Our target is the Toprim domain of RecR, a recombination protein from Campylobacter jejuni. The site we care about spans a stretch of beta strand and the helices on either side of it, with hydrophobic patches bordered by several lysines.

The target sequence: NILCIVESPKDILTLEESQSYNGLYFVLDELNEEKLEKLKQIILKLNISELIFALTHSINSDATIFFIEDKFKGLNLTFSKIAQGIP

We start from this helical minibinder of 65 residues: PPLSPEEERDAIARVMIRRAVEFLRAQGVPASYDDLAQAYSNGEIKDPNDIYLKVIEAADEAEAQ

Predicted structure:
Amino acid sequence: NILCIVESPKDILTLEESQSYNGLYFVLDELNEEKLEKLKQIILKLNISELIFALTHSINSDATIFFIEDKFKGLNLTFSKIAQGIP
Amino acid sequence: PPLSPEEERDAIARVMIRRAVEFLRAQGVPASYDDLAQAYSNGEIKDPNDIYLKVIEAADEAEAQ
Repeated sequence: NILCIVESPKDILTLEESQSYNGLYFVLDELNEEKLEKLKQIILKLNISELIFALTHSINSDATIFFIEDKFKGLNLTFSKIAQGIP
Repeated sequence: PPLSPEEERDAIARVMIRRAVEFLRAQGVPASYDDLAQAYSNGEIKDPNDIYLKVIEAADEAEAQ
């Protein structure tokens, strides 16, 4: 089961328009404890085994990905990335 | 004029609800798009990510029946 993490809600519309991904989405527009707890509950309750990071090319996005990977490394997850806006 | 922030959020929520319903049905869990959409339109869900928590809650209730 796969969950796609987006930086902005409107990235979901972009991914839907491109037809490149048609699974579940999670909006991570800010790193805070509330968002991370929601993400954890979703991963556990929906039996998510792979997180796909569909974030923009920014320095902050790389730091966010690293933080999430380190935070959740004990959950036996596969981490992947997709680049937005690249044909 | 472009979509208002509220209109954009509604469109995004509808996508997230549809994908969640399809996911649950593929897993053999009963799910109702109309129930989740109604919960969203009632204002019970303000954070788009909370759609999934509502989906989980609905699935758990259906299994308990």

The binder's first helix lies across target P9, I12, L13 and E16 and reaches as far as L24 and L46. Its third helix meets the target strand at Y25 to V27, along with the target helix that carries K38, I42 and K45. Keep in mind that every structure and every shift in binding here is computed, not measured.

## Trial 1: R14E + R19K

We first evaluate R14E + R19K. This binder is predicted to bind about as strongly as the starting design. Binder R19 forms a salt bridge with target E16, and lysine, also long and positive, preserves it while still hydrogen bonding to target N22. Binder position 14 makes no lasting contact with either charge. We keep the starting design.

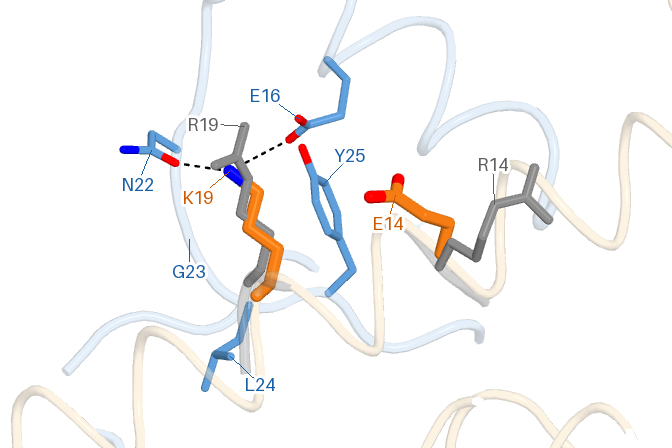
R19K and R14E, with old side chains in gray, new ones in orange, and target E16 and N22 to Y25 in blue. In every panel, a dashed line is a polar contact in that particular model; the text goes by what most predictions agree on, which may be fewer bonds.

## Trial 2: R19K + I56V

Let's talk about R19K + I56V. The pair leaves predicted binding about where it was. Lysine again holds the salt bridge to target E16. On the third helix, valine is a carbon smaller than isoleucine, but it reaches the same target residues, K45 and L46. Neither change is carried forward.

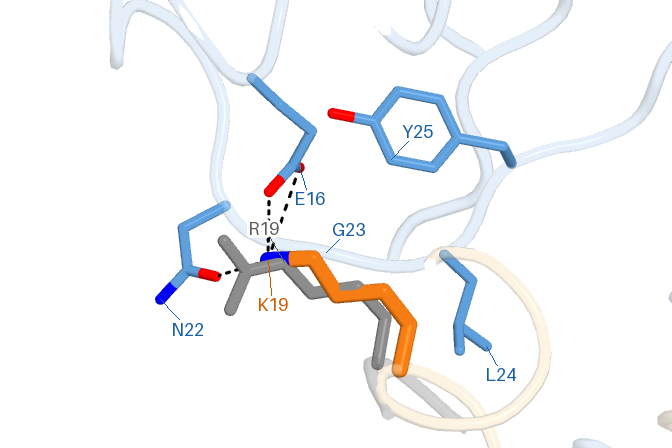
R19K beside target E16, N22, G23 and Y25.

## Trial 3: I12V + P48L

Given I12V + P48L, we would expect improved binding. At binder position 12, valine rests against target P9, I12 and L13, just as isoleucine did. At position 48, proline had no steady partner, whereas leucine reaches target P9. Binder A11 also settles against target L13, while binder R19 loses touch with target Y25.

The added hydrophobic cover on P9 is a plausible source of the gain, though we can't separate the two changes. This becomes the best design so far.

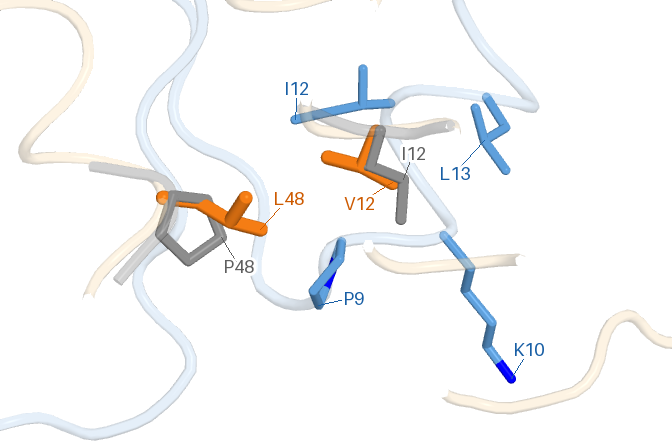
I12V and P48L with target P9, K10, I12 and L13.

## Trial 4: L3F + R19N

Next we evaluate L3F + R19N, and predicted binding roughly matches the best design so far. Binder L3 only grazed target L13, and phenylalanine finds no stable contact. Asparagine at 19 trades the salt bridge with target E16 for a hydrogen bond, and bonds to the backbone of target G23 in place of N22. So a neutral polar side chain seems able to serve here. We keep neither change.

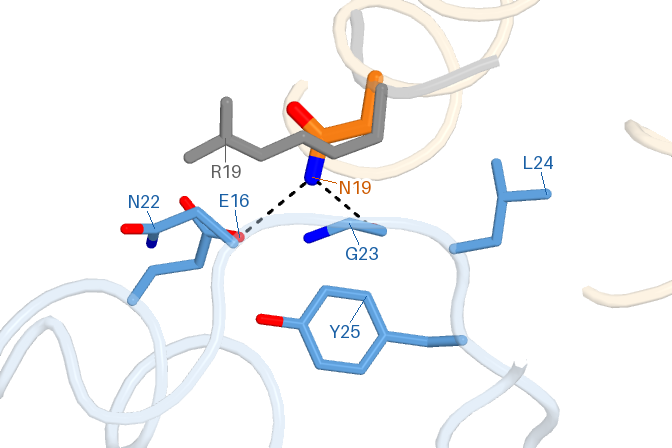
R19N with target E16, N22 and G23.

## Trial 5: A20Y + L53Q

Let's turn to A20Y + L53Q. It makes no real difference to modelled binding. Tyrosine at binder position 20 lies against target L24 and L46, where alanine hardly reached L24. Meanwhile, glutamine at 53 gives up leucine's contacts with target Q41 and I42. A gain and a loss may be cancelling, or both may matter little. The best design so far stands.

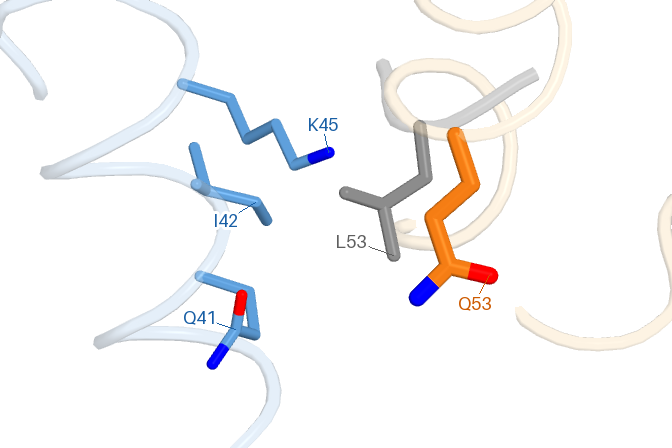
L53Q near target Q41, I42 and K45.

## Trial 6: A59V + D60E

With A59V + D60E, binding is expected to be greatly improved. Neither of the old binder residues held on to the target. Now V59 brushes target K45 and L46, and E60 forms a salt bridge with K45. Nearby, binder V55 gains contact with target L46, while binder L53 leaves target I42.

Glutamate is one methylene longer than aspartate, which probably lets the same charge reach the lysine. The valine may contribute too, and both changes go forward in the best design so far.

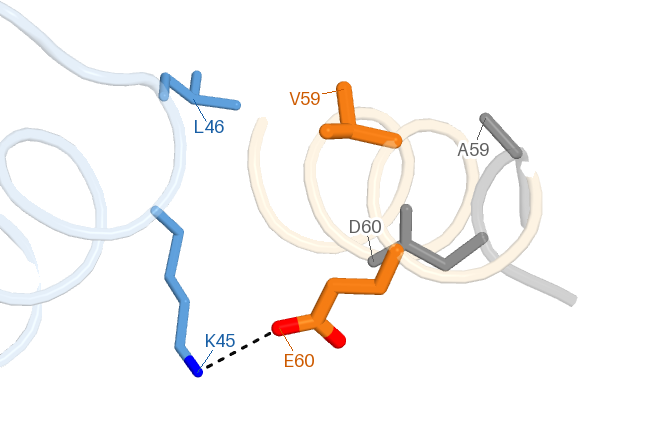
D60E and A59V beside target K45 and L46.

## Trial 7: V12F + Y52W

We now evaluate V12F + Y52W. This binder is predicted to bind more weakly than the best design so far. Phenylalanine touches target K10 but loses target I12, and its binder neighbors E8 and A11 lose their contacts. Tryptophan keeps tyrosine's hydrogen bond to the backbone of target Y25, but shifts its packing from Y25 to L46. Both changes add bulk, and either could be disturbing the fit. We set them aside.

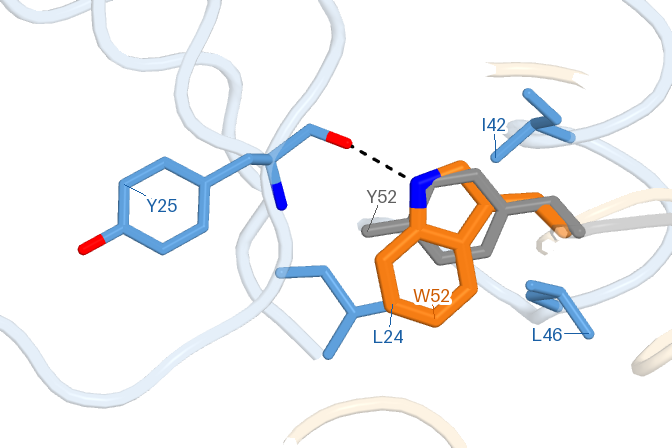
Y52W among target L24, Y25, I42 and L46.

## Trial 8: N49F + Y52K

Let's talk about N49F + Y52K. It hurts predicted binding badly. Binder N49 hydrogen bonds to the backbone of target V27, which a phenylalanine side chain cannot do, and the ring lies against target F26, K38 and I42. Lysine at 52 keeps the backbone bond to target Y25 but no longer packs against L24 or Y25.

Binder D47 and D50 also lose their salt bridges to the target's K35 and K38 patch. A whole polar network seems to come apart, though we can't divide the blame. Both changes are dropped.

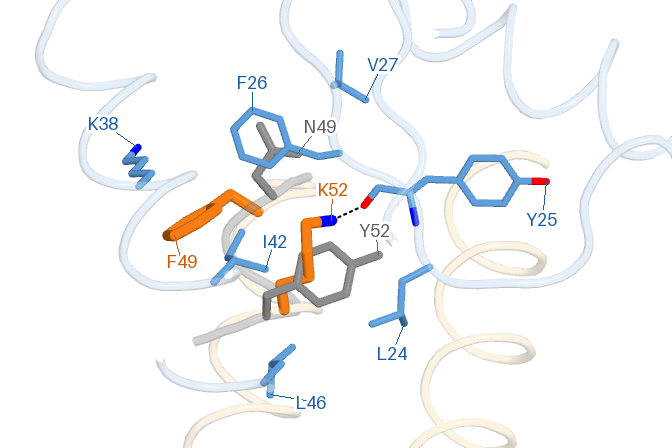
Y52K and N49F with target L24 to V27, K38 and I42.

## Trial 9: E8V + V12M

Given E8V + V12M, we would expect essentially unaltered binding. Valine at binder position 8 leans on target K10 as glutamate did, and there was no salt bridge to lose. Methionine at 12 retains target P9, I12 and L13, so this patch appears to accept a longer hydrophobic side chain that can flex. We stay with the best design so far.

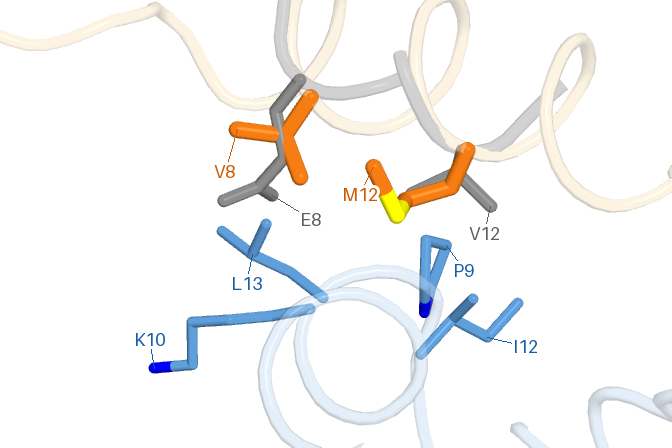
V12M and E8V against target P9, K10, I12 and L13.

## Trial 10: R14E + I56V

When we evaluate R14E + I56V, predicted binding is far weaker than for the best design so far. Binder position 14 still has no partner. But binder I56 by now touches target I42 as well as K45 and L46, and valine loses I42.

Remember that each change appeared earlier in a pair with no evident cost. Back then, I56 had no contact with I42 to give up. That may explain the difference, although a charge effect from R14E can't be excluded. Neither is kept.

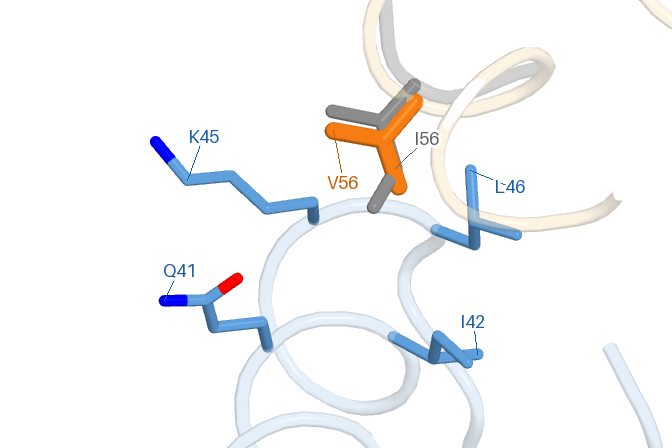
I56V facing target Q41, I42, K45 and L46.

## Trial 11: I56Y

Let's look at I56Y on its own. It does great harm to modelled binding. Of isoleucine's target partners, I42, K45 and L46, tyrosine retains only K45. The salt bridge from binder E60 to that lysine disappears too. The ring is probably too large to sit against this part of the target helix, and isoleucine stays.

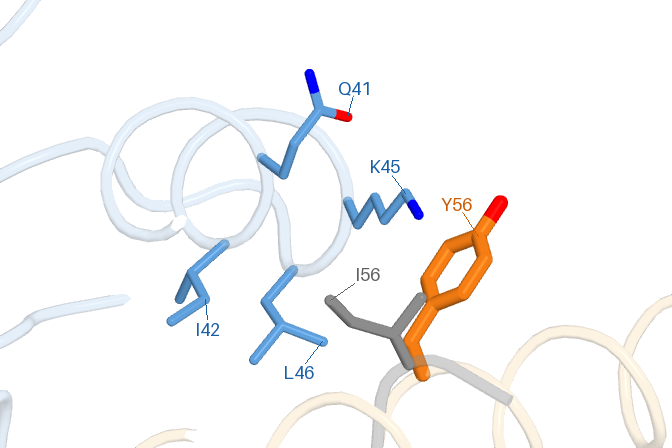
I56Y with target Q41, I42, K45 and L46.

## Trial 12: I56L

Given I56L, expected binding is sharply diminished. Leucine still meets target K45 and L46, but like valine and tyrosine, it misses I42. Notice that leucine and isoleucine have the same atoms and differ in where the chain branches. That suggests this position needs a particular shape as well as hydrophobicity. We keep I56.

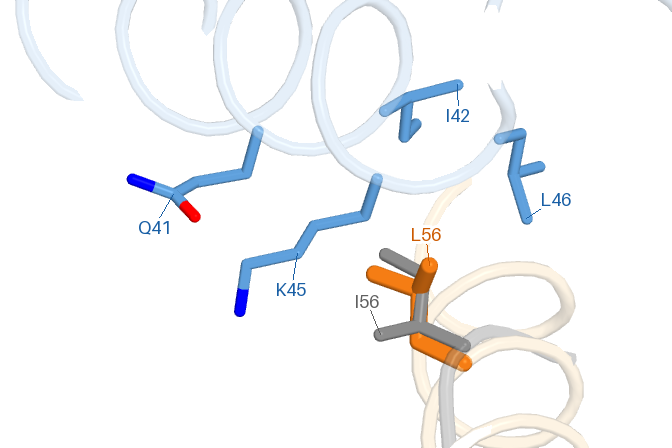
I56L beside target Q41, I42, K45 and L46.

## Trial 13: N49G

We evaluate N49G next. This binder is computed to bind far more weakly than the best design so far. With the side chain gone, we lose the packing against target F26 and V27 and the hydrogen bond to the V27 backbone. Glycine may also loosen the binder's helix. Since this change comes alone, it points to N49 as an anchor on the target strand, and we retain the asparagine.

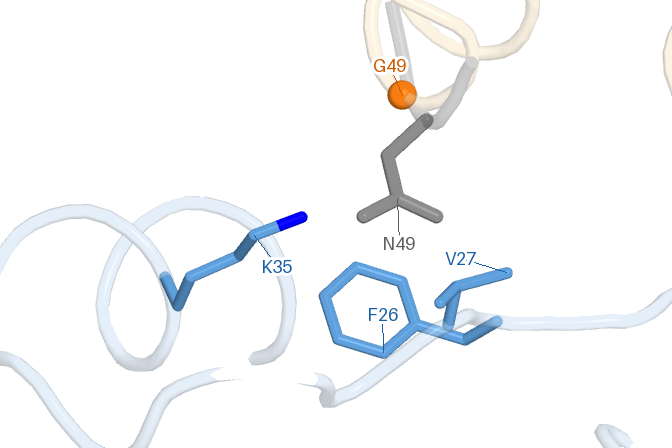
N49G near target F26, V27 and K35.

## Trial 14: V15N + D50W

Now let's consider V15N + D50W. The pair hurts predicted binding. Binder V15 sits against target I12 and E16, and the polar asparagine keeps only E16. Tryptophan at 50 removes the salt bridge to target K38 and finds no contact to replace it. Either the hydrophobic loss or the ionic one could account for the drop, and neither change is adopted.

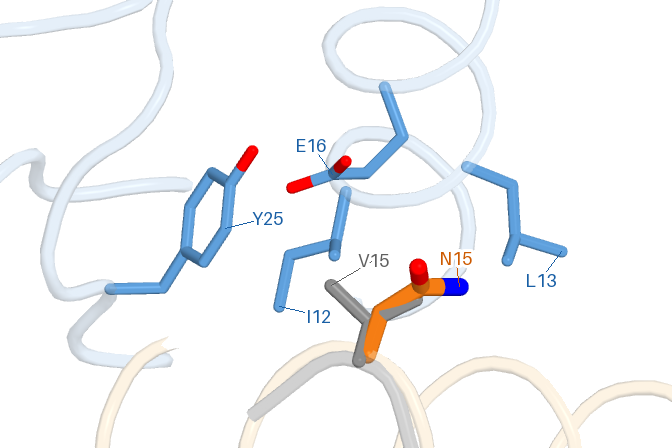
V15N with target I12, L13, E16 and Y25.

## Trial 15: F23R

For F23R, we would expect greatly diminished binding. Binder F23 nestles among target N1, L24 and L46. Arginine stays against N1 and L24, and even adds hydrogen bonds to N1 and the backbone of L46, but it stops packing against L46. Those new bonds apparently can't replace an aromatic ring covering the leucines. Phenylalanine stays.

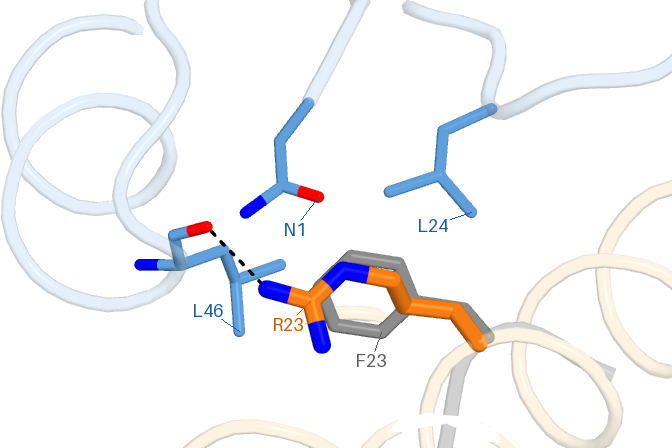
F23R among target N1, L24 and L46.

## Trial 16: A20M + F23S

Evaluating A20M + F23S gives a binder predicted to be much weaker than the best design so far. Serine hydrogen bonds to target N1 and touches L24, but falls short of L46. Methionine at 20 does reach that leucine, while binder V55 loses it. Taken with the previous trial, this suggests that the missing ring is the main problem, and that a hydrophobic neighbor doesn't make up for it. We discard both changes.

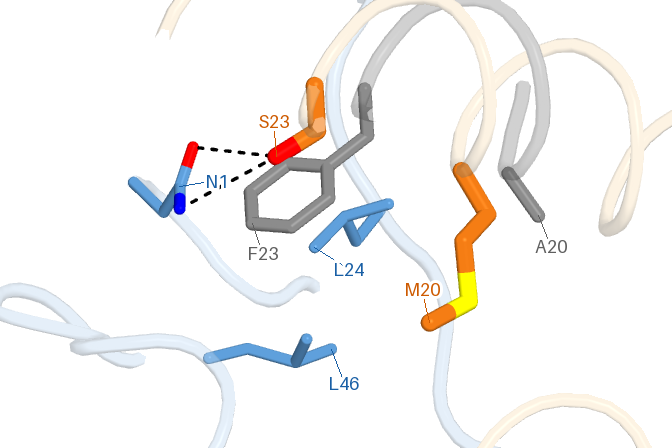
F23S and A20M with target N1, L24 and L46.

## Trial 17: V15I

Let's talk about V15I. It leaves computed binding much the same. Isoleucine meets target I12 and E16, as valine does, and target L13 merely swaps its contact with binder A11 for one with binder E8. There seems to be room for the extra carbon but no reward for it, so valine remains.

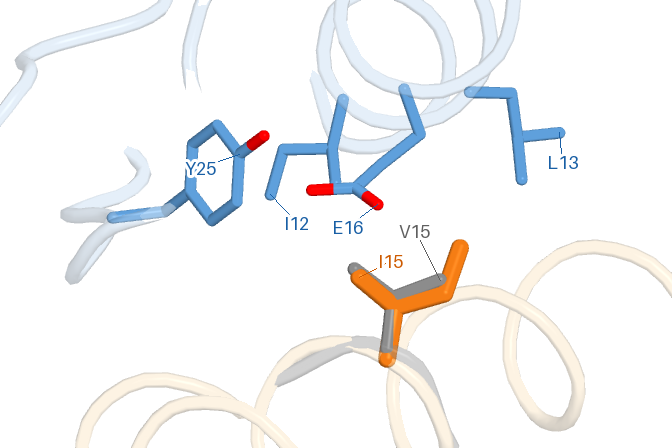
V15I beside target I12, L13, E16 and Y25.

## Trial 18: Y52D

Given Y52D, the prediction is for improved binding. Aspartate keeps contact with target I42, yet gives up tyrosine's packing against target L24 and Y25 and its backbone hydrogen bond. Around it, binder M16 gains target Y25, and binder L53 gains target K38 and I42.

Position 52's own contacts don't explain the result. Perhaps a smaller residue lets its neighbors settle closer, or a negative charge suits the lysine-rich target helix. Either idea fits the trials containing tryptophan and lysine here. This is now the best design so far.

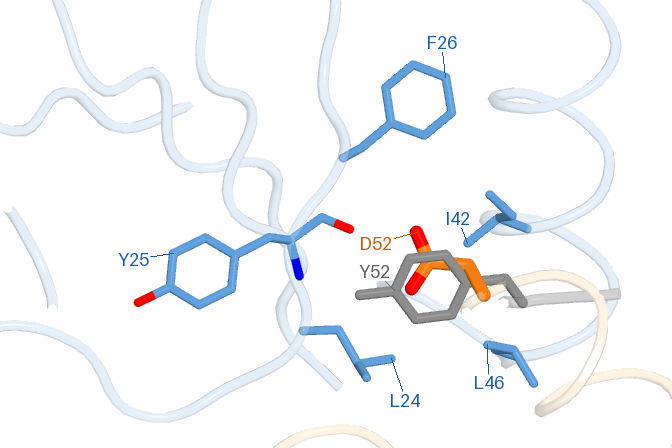
Y52D with target L24, Y25, F26, I42 and L46.

## Trial 19: R19K + Q38E

We evaluate R19K + Q38E, and this binder is predicted to bind about as well as the best design so far. Lysine once more preserves the salt bridge to target E16 and hydrogen bonds to N22, lying along G23 to Y25. Binder position 38, on the second helix, makes no sustained contact before or after. Neither change is taken up.

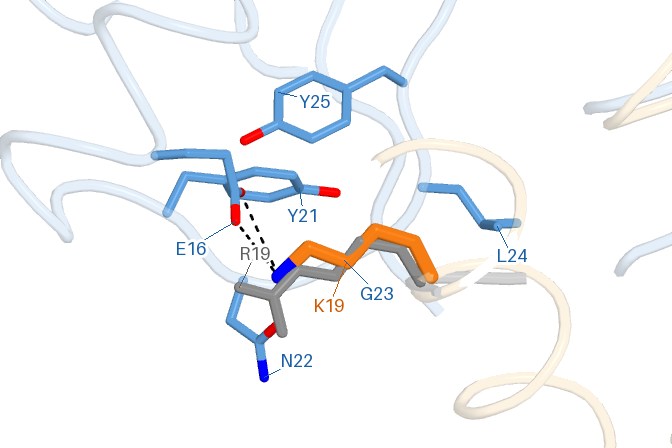
R19K alongside target E16 and Y21 to Y25.

## What this target wants

The best design overall is the one from trial 18. It carries I12V + P48L + Y52D + A59V + D60E, and it is predicted to bind far better than the start, with a confidently modelled interface.

Its sequence: PPLSPEEERDAVARVMIRRAVEFLRAQGVPASYDDLAQAYSNGEIKDLNDIDLKVIEAVEEAEAQ

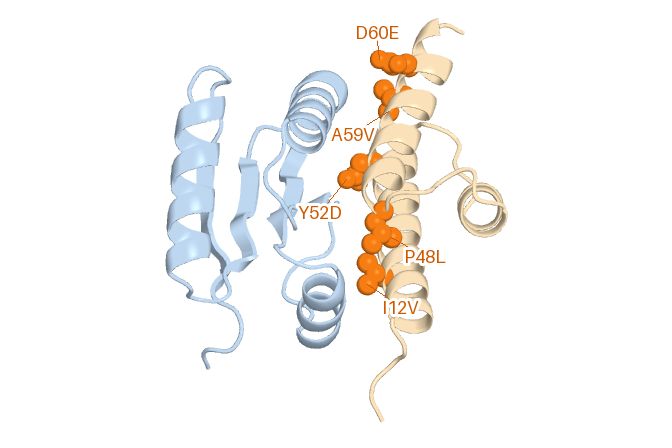
The whole final complex, with the target in pale blue, the binder in pale orange, and side chains that differ from the start as orange spheres.

So what do the predictions favor? The clearest preferences are at three binder positions where single changes are very costly. They favor phenylalanine at 23 to cover target L24 and L46, asparagine at 49 to bond to the backbone of target V27, and isoleucine at 56 to fit against target I42, K45 and L46.

They also favor acidic residues facing the target's lysine-rich helix, with binder D47 and D50 paired with target K38, and a small aspartate at 52. Glutamate at 60, reaching target K45, is favored together with valine at 59. Around target P9, I12 and L13, the preference is for moderate hydrophobic side chains: valine or methionine at 12, valine or isoleucine at 15, and leucine at 48. Binder position 19 is more forgiving, accepting arginine, lysine or asparagine as a polar partner for target E16.

The predictions argue against polar replacements at 23, losing the backbone hydrogen bond from 49, and even conservative swaps at 56 once it touches target I42. Less certainly, because the changes came in pairs, they also discourage a large ring at 12, a polar residue at 15, losing the acid at 50, and extra bulk or positive charge at 52.